Target: the DUF3253 domain-containing protein from Aquiflexum gelatinilyticum.

Target sequence (possibly a single domain of the protein): MANFPDSENPNILTLAIMEMCRVRKGEEFRPEDVVKWLFPESWEYFVEDVHAAMDDLQKKGKIEVLENGEPVCSEGFANADLRIRSKS

Starting antibody Fv, with VH and VL each numbered sequentially: VH: DVQLKQSGPGLVQPSQSLSITCTVSGFSVTYDSDHWVRQSPGKGLEWLGVIDYLGDTAYNAAFISRLTISKDNSKSQVFFKMNSLQANDTGIYYCGRSIFGIAISYWGQGTSVTVSS VL: DIQMTQTTSSLSASLGDRVTISCRASQDIDKNLNWYQQKPDGTVKLLIYYTDNLQSGVPSRFSGSGSGTDYSLTISNLEQEDIATYFCQQSYSSPYTFGGGTKLEIK

Folding the sequences together gives this model.
Amino acid sequence: MANFPDSENPNILTLAIMEMCRVRKGEEFRPEDVVKWLFPESWEYFVEDVHAAMDDLQKKGKIEVLENGEPVCSEGFANADLRIRSKS
Amino acid sequence: DVQLKQSGPGLVQPSQSLSITCTVSGFSVTYDSDHWVRQSPGKGLEWLGVIDYLGDTAYNAAFISRLTISKDNSKSQVFFKMNSLQANDTGIYYCGRSIFGIAISYWGQGTSVTVSS
Amino acid sequence: DIQMTQTTSSLSASLGDRVTISCRASQDIDKNLNWYQQKPDGTVKLLIYYTDNLQSGVPSRFSGSGSGTDYSLTISNLEQEDIATYFCQQSYSSPYTFGGGTKLEIK
Repeated sequence: MANFPDSENPNILTLAIMEMCRVRKGEEFRPEDVVKWLFPESWEYFVEDVHAAMDDLQKKGKIEVLENGEPVCSEGFANADLRIRSKS
Repeated sequence: DVQLKQSGPGLVQPSQSLSITCTVSGFSVTYDSDHWVRQSPGKGLEWLGVIDYLGDTAYNAAFISRLTISKDNSKSQVFFKMNSLQANDTGIYYCGRSIFGIAISYWGQGTSVTVSS
Repeated sequence: DIQMTQTTSSLSASLGDRVTISCRASQDIDKNLNWYQQKPDGTVKLLIYYTDNLQSGVPSRFSGSGSGTDYSLTISNLEQEDIATYFCQQSYSSPYTFGGGTKLEIK
């Protein structure tokens, strides 16, 4: 599992989630779509990392996370089929 | 402010190898991917392959048997090597950098390659 | 492989004109469509990514549209510097194929 630097600069996964929000203009997308976008050959290695970045952004109030079209709390995310949408 | 500078030979003999180095300078996000694209009279622009920051590659299947893309992050260099060149490999070879996804945001100046018959 | 078709290989227009260049994919590419400009000296730059997102530094007279299999690049108020060949590229699946290009000339 790859580790990305943090603290002083946002990691690439955080930046990529926010950019996909901008590019998709309010359309929802899966966290896996982000890593497929960045690392199409190796995306599977980053699935846990992008879910962690998603969870962090949600806790900071930067994005919405949806399950079956409904907003959910980030606590206890498991193997759910989750979607990301920008906050308007 | 990102610049890609290419070096390599302009004339190649049939069945020889082509090597091009792409040196990247200027400010950039540290997790970029680097692509190679060629332009030929018979086939226009062809995407050849990509290498990400971690060194993982994807290749156009038509070239995978004879193409190797590699990089040296400490020197900000990306390397292109293609074996067994033939006349129809004549063209202009570009390196390029994408920041997010596949869209190639920055392009090298191109390397004109002629394979004499 | 996904085939990208630009049926117009060459186009002539006058300064100040509005020009539309078409690009069609052999399958739905879900807006994963980029546009590039190649100047006569061989210089290439990205104009538009993901159908309609303008790359930084590109004049606002360039715009993109489309969905599914059909996409366009529009140049309004054509200027002399717009003499170039324009290529679309799908970024949906590898290999990330290009259209054949549309050469724009100003008469």

All structures and binding effects described here were predicted by computation, and none was measured in a laboratory.

## Trial 1: VL K31S + N53D

VL K31S + N53D ranked far worse than the starting design, which remained the baseline. VL N53 had rested against target V23 and hydrogen-bonded to K25, while VL K31 had only grazed target E27. The variant could not be placed reliably on the target, so its contacts were unknown. Both swaps made VL more negative, but their effects could not be separated.

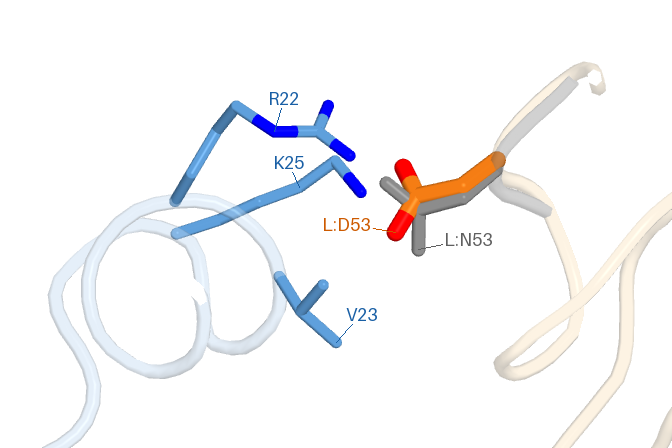
VL N53D overlaid on the baseline pose near target R22, V23 and K25, with the old side chain in gray, the new one in orange and target residues in blue. Dashes in these pictures mark polar contacts in a single prediction; the text goes by what most predictions agree on, which may be fewer bonds.

## Trial 2: VL Y50D

With VL Y50D, the Fv was predicted to bind much more weakly than the baseline. This CDR-L2 tyrosine had lain against target V23 and R24 and hydrogen-bonded to R24. No dependable binding mode emerged for the variant. Although aspartate can pair with arginine, its charge apparently could not replace the ring's reach and packing surface.

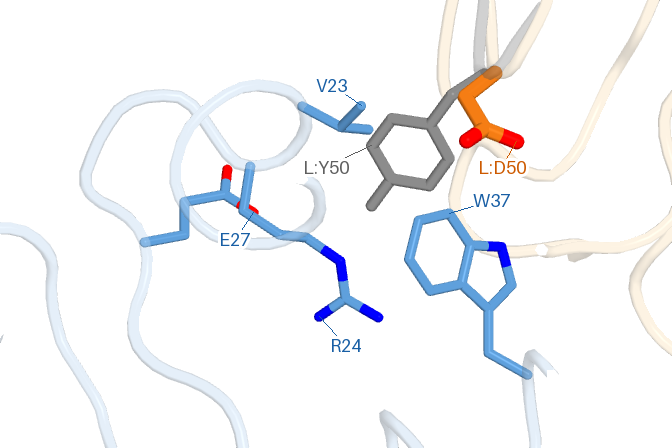
VL Y50D overlaid on the baseline pose, with target V23, R24, E27 and W37.

## Trial 3: VH G101A + VL N53S + VL Y96K

The combination VH G101A + VL N53S + VL Y96K ranked far worse and was dropped. In the baseline, VH G101 had lightly touched target W37 and L38, and VL Y96 had brushed target P40. Only VL N53 had made firm contacts, with target V23 and K25. Shortening it may have cost those, but the modelled complex was too uncertain to implicate any one swap.

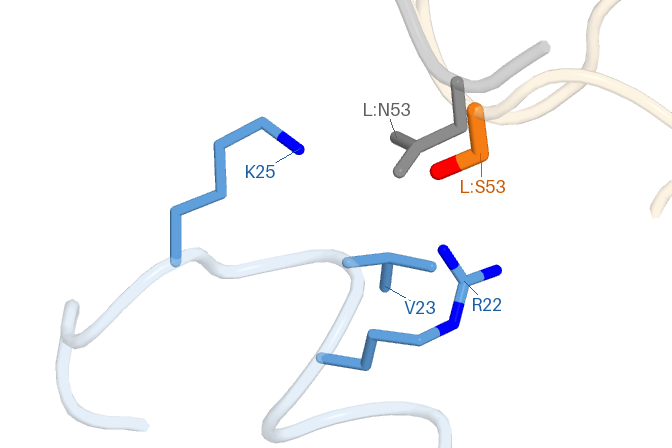
VL N53S beside target R22, V23 and K25.

## Trial 4: VH Y31D + VL D52N

Weaker binding was predicted for VH Y31D + VL D52N. VH Y31 in CDR-H1 had covered target F4 and I12, and VL D52 had formed a salt bridge with target K25. The variant's position on the target was unresolved. One swap put a charge beside a hydrophobic patch and the other removed a paired charge, so either could have contributed.

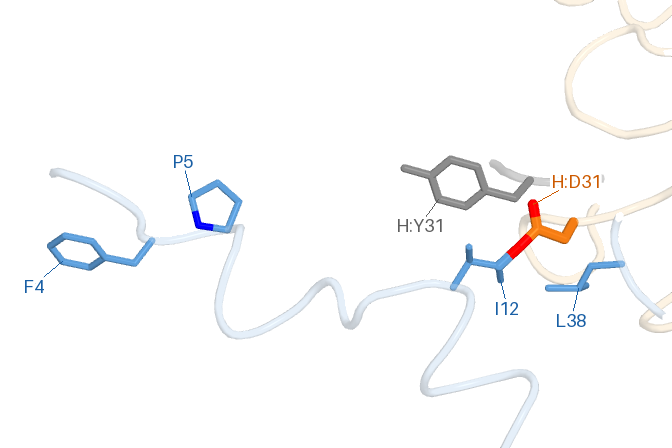
VH Y31D with target F4, P5, I12 and L38.

## Trial 5: VH D52L + VL N53R

VH D52L + VL N53R ranked worse, leaving the baseline unchanged. VH D52 in CDR-H2 had made only glancing contact with target F39 and S42, whereas VL N53 had engaged target V23 and K25. An arginine there may have been unwelcome near the positive target residues R22 and K25, though no trustworthy structure was available to support this.

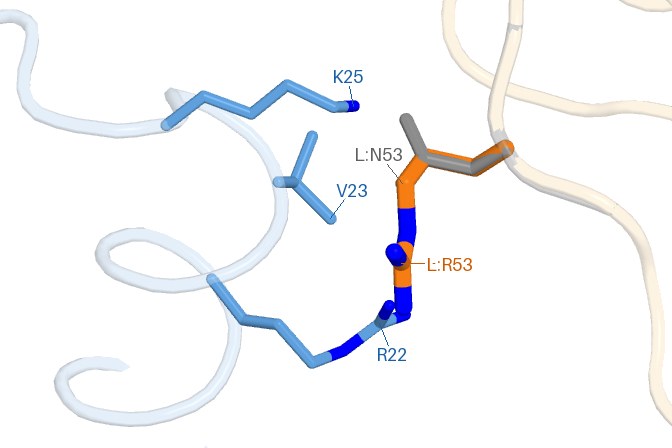
VL N53R superimposed on the baseline pose near target R22, V23 and K25.

## Trial 6: VH G101S

The single swap VH G101S was predicted to bind more tightly and became the baseline. Glycine at this CDR-H3 position had scarcely reached target W37 and L38, while serine packed against W37. A small side chain probably filled spare room beside the indole ring, and replacing glycine may also have steadied the loop.

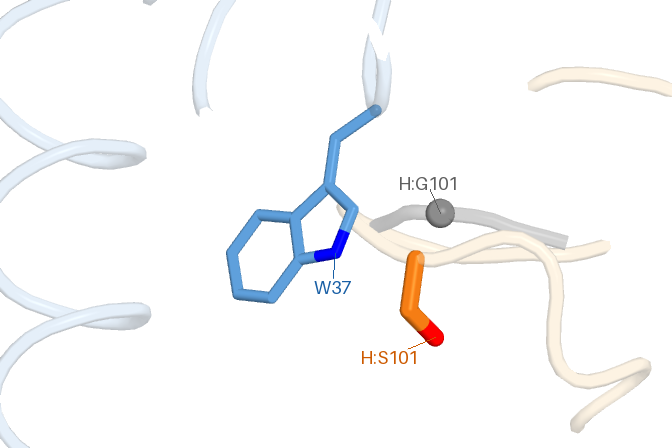
VH G101S next to target W37.

## Trial 7: VL Y96K

VL Y96K ranked worse than the new baseline and was not kept. The CDR-L3 tyrosine had only skimmed target P40, and the lysine variant gave no reliable complex, so target contacts did not explain the loss. This part of an Fv often lies where VH meets VL, and the ring may have supported the neighbouring loops.

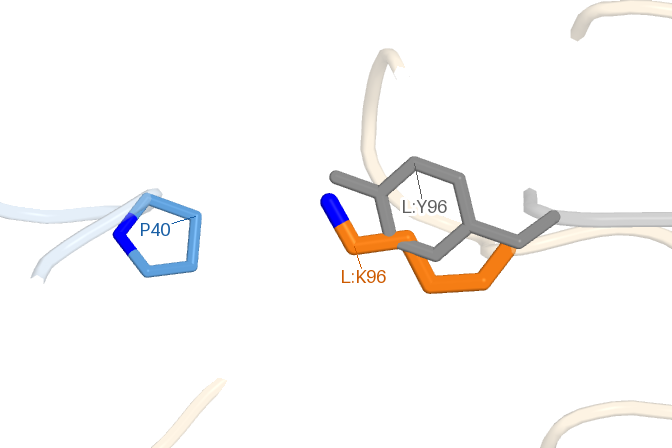
VL Y96K near target P40.

## Trial 8: VL Y50T

Predicted binding was much weaker after VL Y50T. Threonine kept a hydroxyl but was probably too short to reproduce tyrosine's hydrogen bond to target R24 or its packing across V23 and R24. The variant had no well-defined pose. Together with the aspartate result, this suggested that losing the tyrosine was costly even without an added charge.

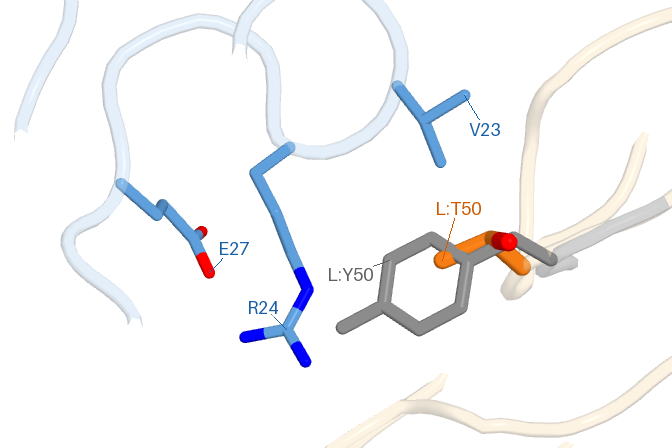
VL Y50T with target V23, R24 and E27.

## Trial 9: VH S33I

VH S33I ranked better and was carried forward. The CDR-H1 serine had hardly touched target L38, whereas isoleucine settled against target P40. Nearby, VH I102 gained packing with target W37, and VH Y53 lost its contact with target F39. A branched hydrocarbon likely suited the nonpolar proline ring better than a short polar group did.

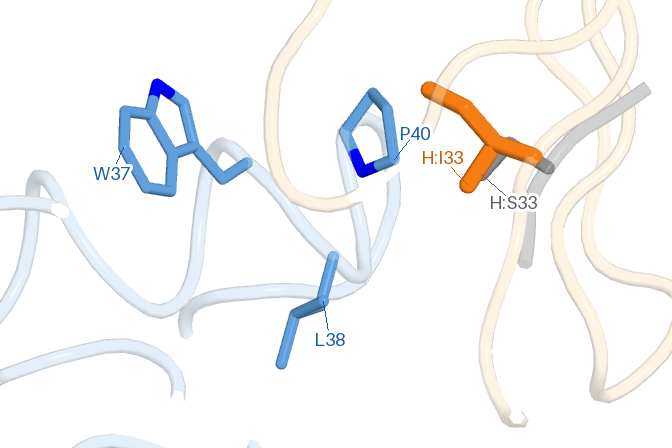
VH S33I beside target W37, L38 and P40.

## Trial 10: VH Y53L + D56K

Tighter binding was predicted for VH Y53L + D56K, and both CDR-H2 swaps entered the baseline. VH L53 packed against target F39, where the tyrosine had no longer held a steady contact. VH K56 gave up aspartate's hydrogen bond to target S42 and lay along target E41, while VH F100 lost contact with target I12. Placing a positive charge near the glutamate plausibly helped, but so might the leucine's packing.

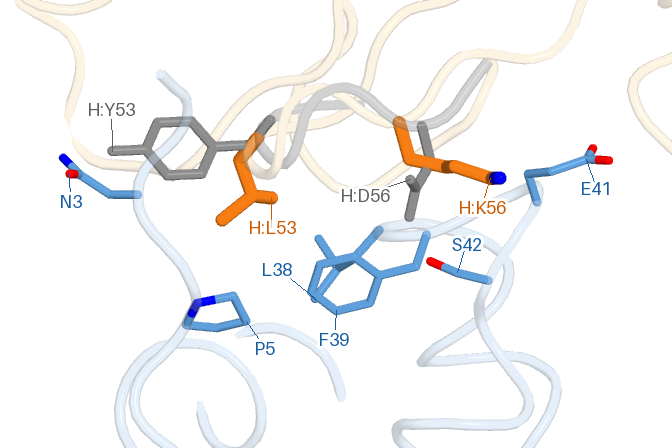
VH Y53L + D56K with target residues including F39, E41 and S42.

## Trial 11: VH Y31S + K56R + F100W

VH Y31S + K56R + F100W ranked worse than the baseline. VH S31 only brushed target I12 and L38, where tyrosine had packed against I12, and VH R56 leaned on target S42 instead of E41. VH W100 kept phenylalanine's contacts with target L15, A16, E19 and W37, gaining I12 but losing L38. Any of these shifts could have mattered, so the larger ring could not be judged separately.

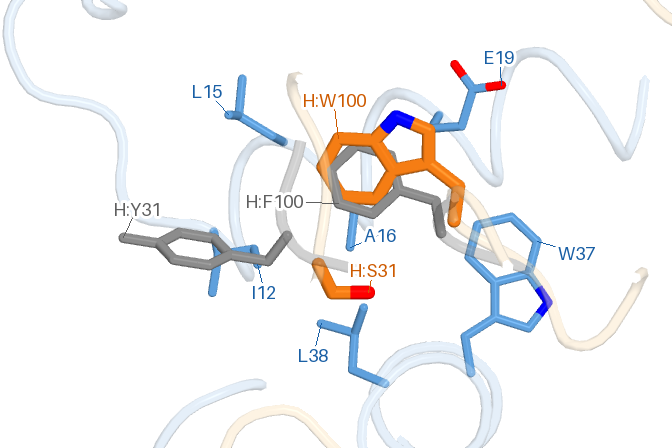
VH F100W + Y31S among target I12, L15, A16, E19, W37 and L38.

## Trial 12: VH Y31L

On its own, VH Y31L was predicted to bind more weakly. Leucine sat against target I12 just as tyrosine had, so the contacts offered no clear explanation. The broader aromatic ring may have covered this hydrophobic patch more fully.

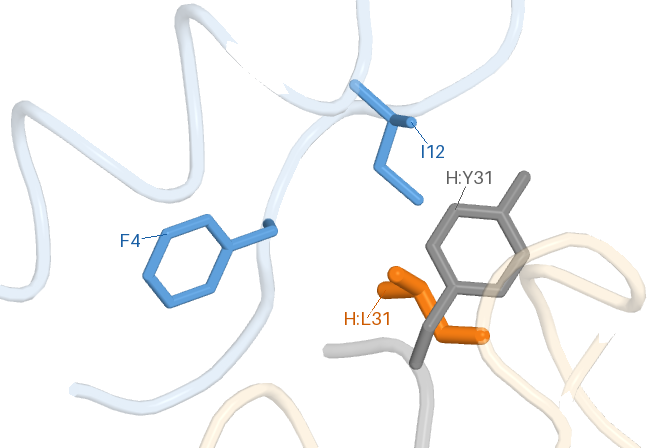
VH Y31L near target F4 and I12.

## Trial 13: VH T57K

VH T57K left the ranking about the same and was not adopted. Threonine and lysine both made only marginal contact with target E41. An extra positive charge in CDR-H2 seemed to offer little when it did not engage the target.

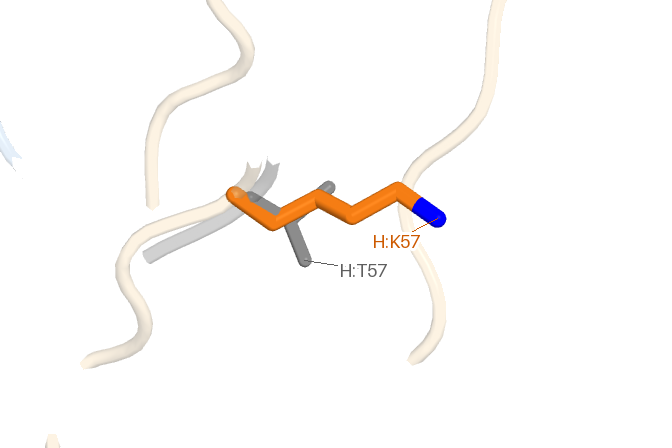
VH T57K, with no target residue close enough to be drawn.

## Trial 14: VH D32Y + A58L + I102Q

The variant VH D32Y + A58L + I102Q ranked better and replaced the baseline. VH L58 packed against target P40 and E41, where alanine had merely grazed E41. VH Q102 exchanged isoleucine's contact with target W37 for a hydrogen bond to the backbone of target K36. VH position 32 had no stable target contact before or after, although its neighbour Y31 gained packing with target L15. The added nonpolar surface and the hydrogen bond were both plausible contributors, but neither was isolated.

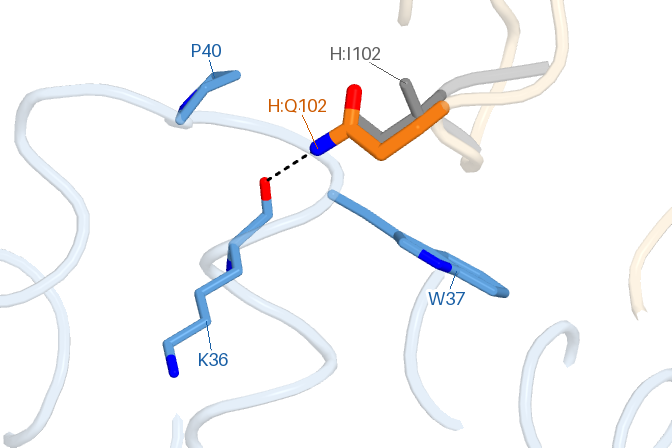
VH I102Q with target K36, W37 and P40.

## Trial 15: VH Y31D + D52S + F100L

VH Y31D + D52S + F100L was predicted to bind far more weakly. VH L100 retained target A16 and E19 but lost the phenylalanine's contacts with L15, W37 and L38. VH D31 kept target I12 and lost L15, and VH position 52 touched the target only lightly in either form. The packing of VH V50 against target P40 and the hydrogen bond from VH Q102 to target K36 also disappeared. The swaps together appeared to loosen the hydrophobic centre of the interface.

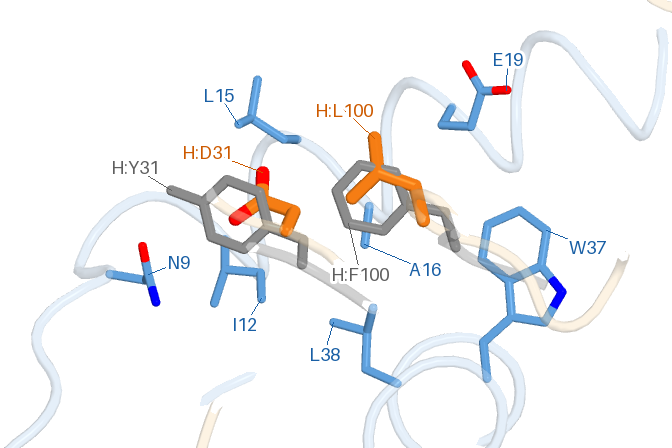
VH F100L + Y31D with target residues including I12, L15, A16, E19, W37 and L38.

## Trial 16: VH Q102N + VL Y96F

Predicted binding was essentially unchanged by VH Q102N + VL Y96F, so the baseline stayed. The shorter VH N102 lost the hydrogen bond to target K36, and VL F96 lost tyrosine's faint contact with target P40. VH I33 also stopped packing against target L38, as did VL Y49 against target V23. These losses did not explain the level result, which suggested that the K36 bond was dispensable.

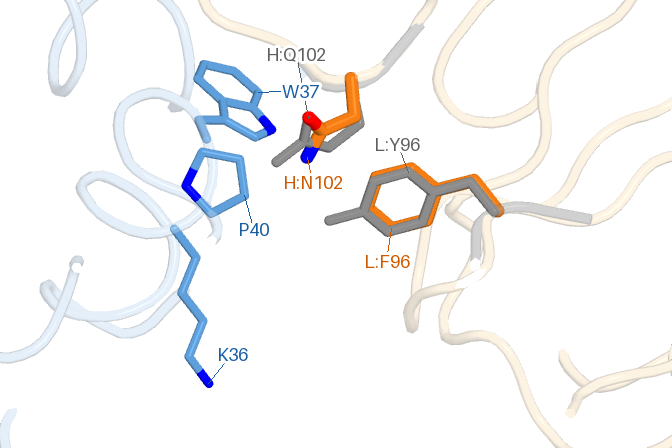
VH Q102N + VL Y96F near target K36, W37 and P40.

## Trial 17: VH D52I + L53E + Q102K

With VH D52I + L53E + Q102K, the design ranked far worse. VH D52 had loosely bordered target L38, F39, P40 and S42, VH L53 had grazed target F4 and I12, and VH Q102 had bonded to the target K36 backbone. No credible pose was found for the variant. Possible causes included a glutamate near nonpolar residues, a lysine near target K36 and crowding by the isoleucine.

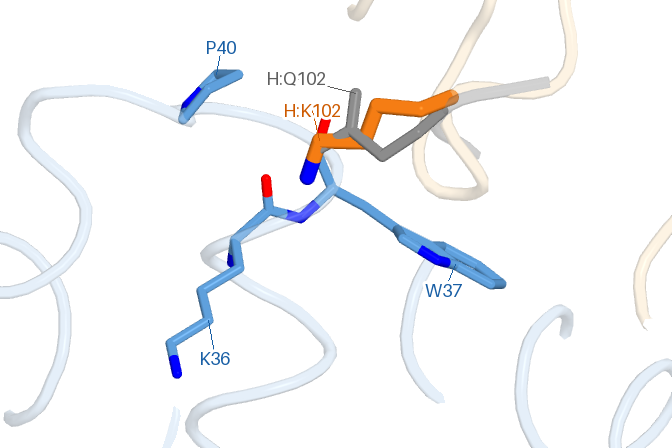
VH Q102K overlaid on the baseline pose, with target K36, W37 and P40.

## Trial 18: VH D52L + VL Y50L

Much weaker binding was predicted for VH D52L + VL Y50L. The variant's placement was uncertain, but leucine could not have made the side-chain hydrogen bond from VL Y50 to target R24. That fitted the earlier results at this position, although replacing VH D52 may also have hurt despite its light contacts.

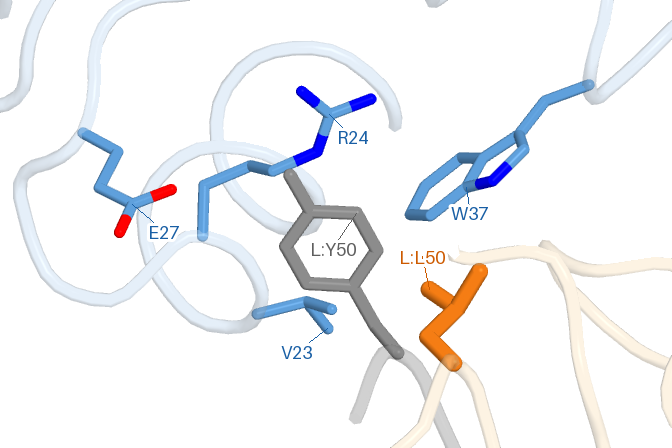
VL Y50L superimposed on the baseline pose beside target V23, R24, E27 and W37.

## The resulting design

The best design came from trial 14 and ranked far better than the start, with a confidently predicted interface. It carried VH D32Y + S33I + Y53L + D56K + A58L + G101S + I102Q, and VL was unchanged.

Final sequences: VH: DVQLKQSGPGLVQPSQSLSITCTVSGFSVTYYIDHWVRQSPGKGLEWLGVIDLLGKTLYNAAFISRLTISKDNSKSQVFFKMNSLQANDTGIYYCGRSIFSQAISYWGQGTSVTVSS VL: DIQMTQTTSSLSASLGDRVTISCRASQDIDKNLNWYQQKPDGTVKLLIYYTDNLQSGVPSRFSGSGSGTDYSLTISNLEQEDIATYFCQQSYSSPYTFGGGTKLEIK

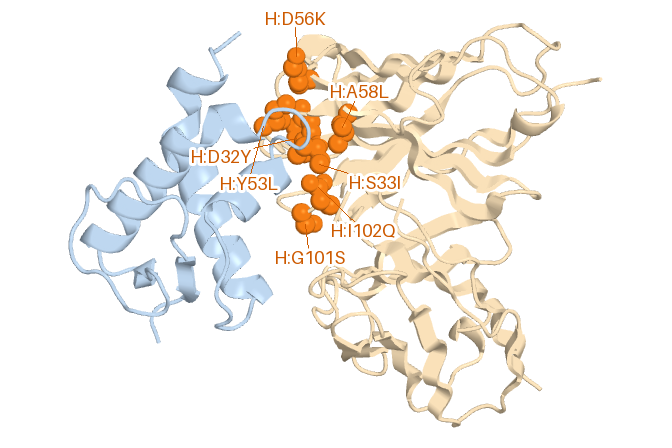
The whole final complex, with the target in pale blue, the binder in pale orange and side chains that differ from the start as orange spheres.

## What the target wanted from a binder

The predictions favored aromatic side chains on the target's hydrophobic helical surface, with VH F100 spanning target L15, A16, E19, W37 and L38, and VH Y31 covering target I12 and L15. Along the target stretch from L38 to F46, the preferred design placed aliphatic residues at VH I33, V50, L54 and L58, with VH K56 beside target E41. Serine was favored over glycine at VH 101, against target W37, while the hydrogen bond from VH Q102 appeared optional.

On the target's basic stretch from R22 to K25, the predictions favored keeping the original VL residues. The clearest case was VL Y50, which combined packing with a hydrogen bond to target R24. Around it, VL Y49 bonded to target R22 and VL N53 to the backbone of target V23, while VL D52 and K31 formed salt bridges with target K25 and E27, respectively.

Single swaps argued against short polar residues at VL 50, leucine at VH 31 and lysine at VL 96. Every variant that replaced VL N53, VH D52 or VH F100 also ranked worse, but those swaps always came with others, so the case for preserving each was less direct.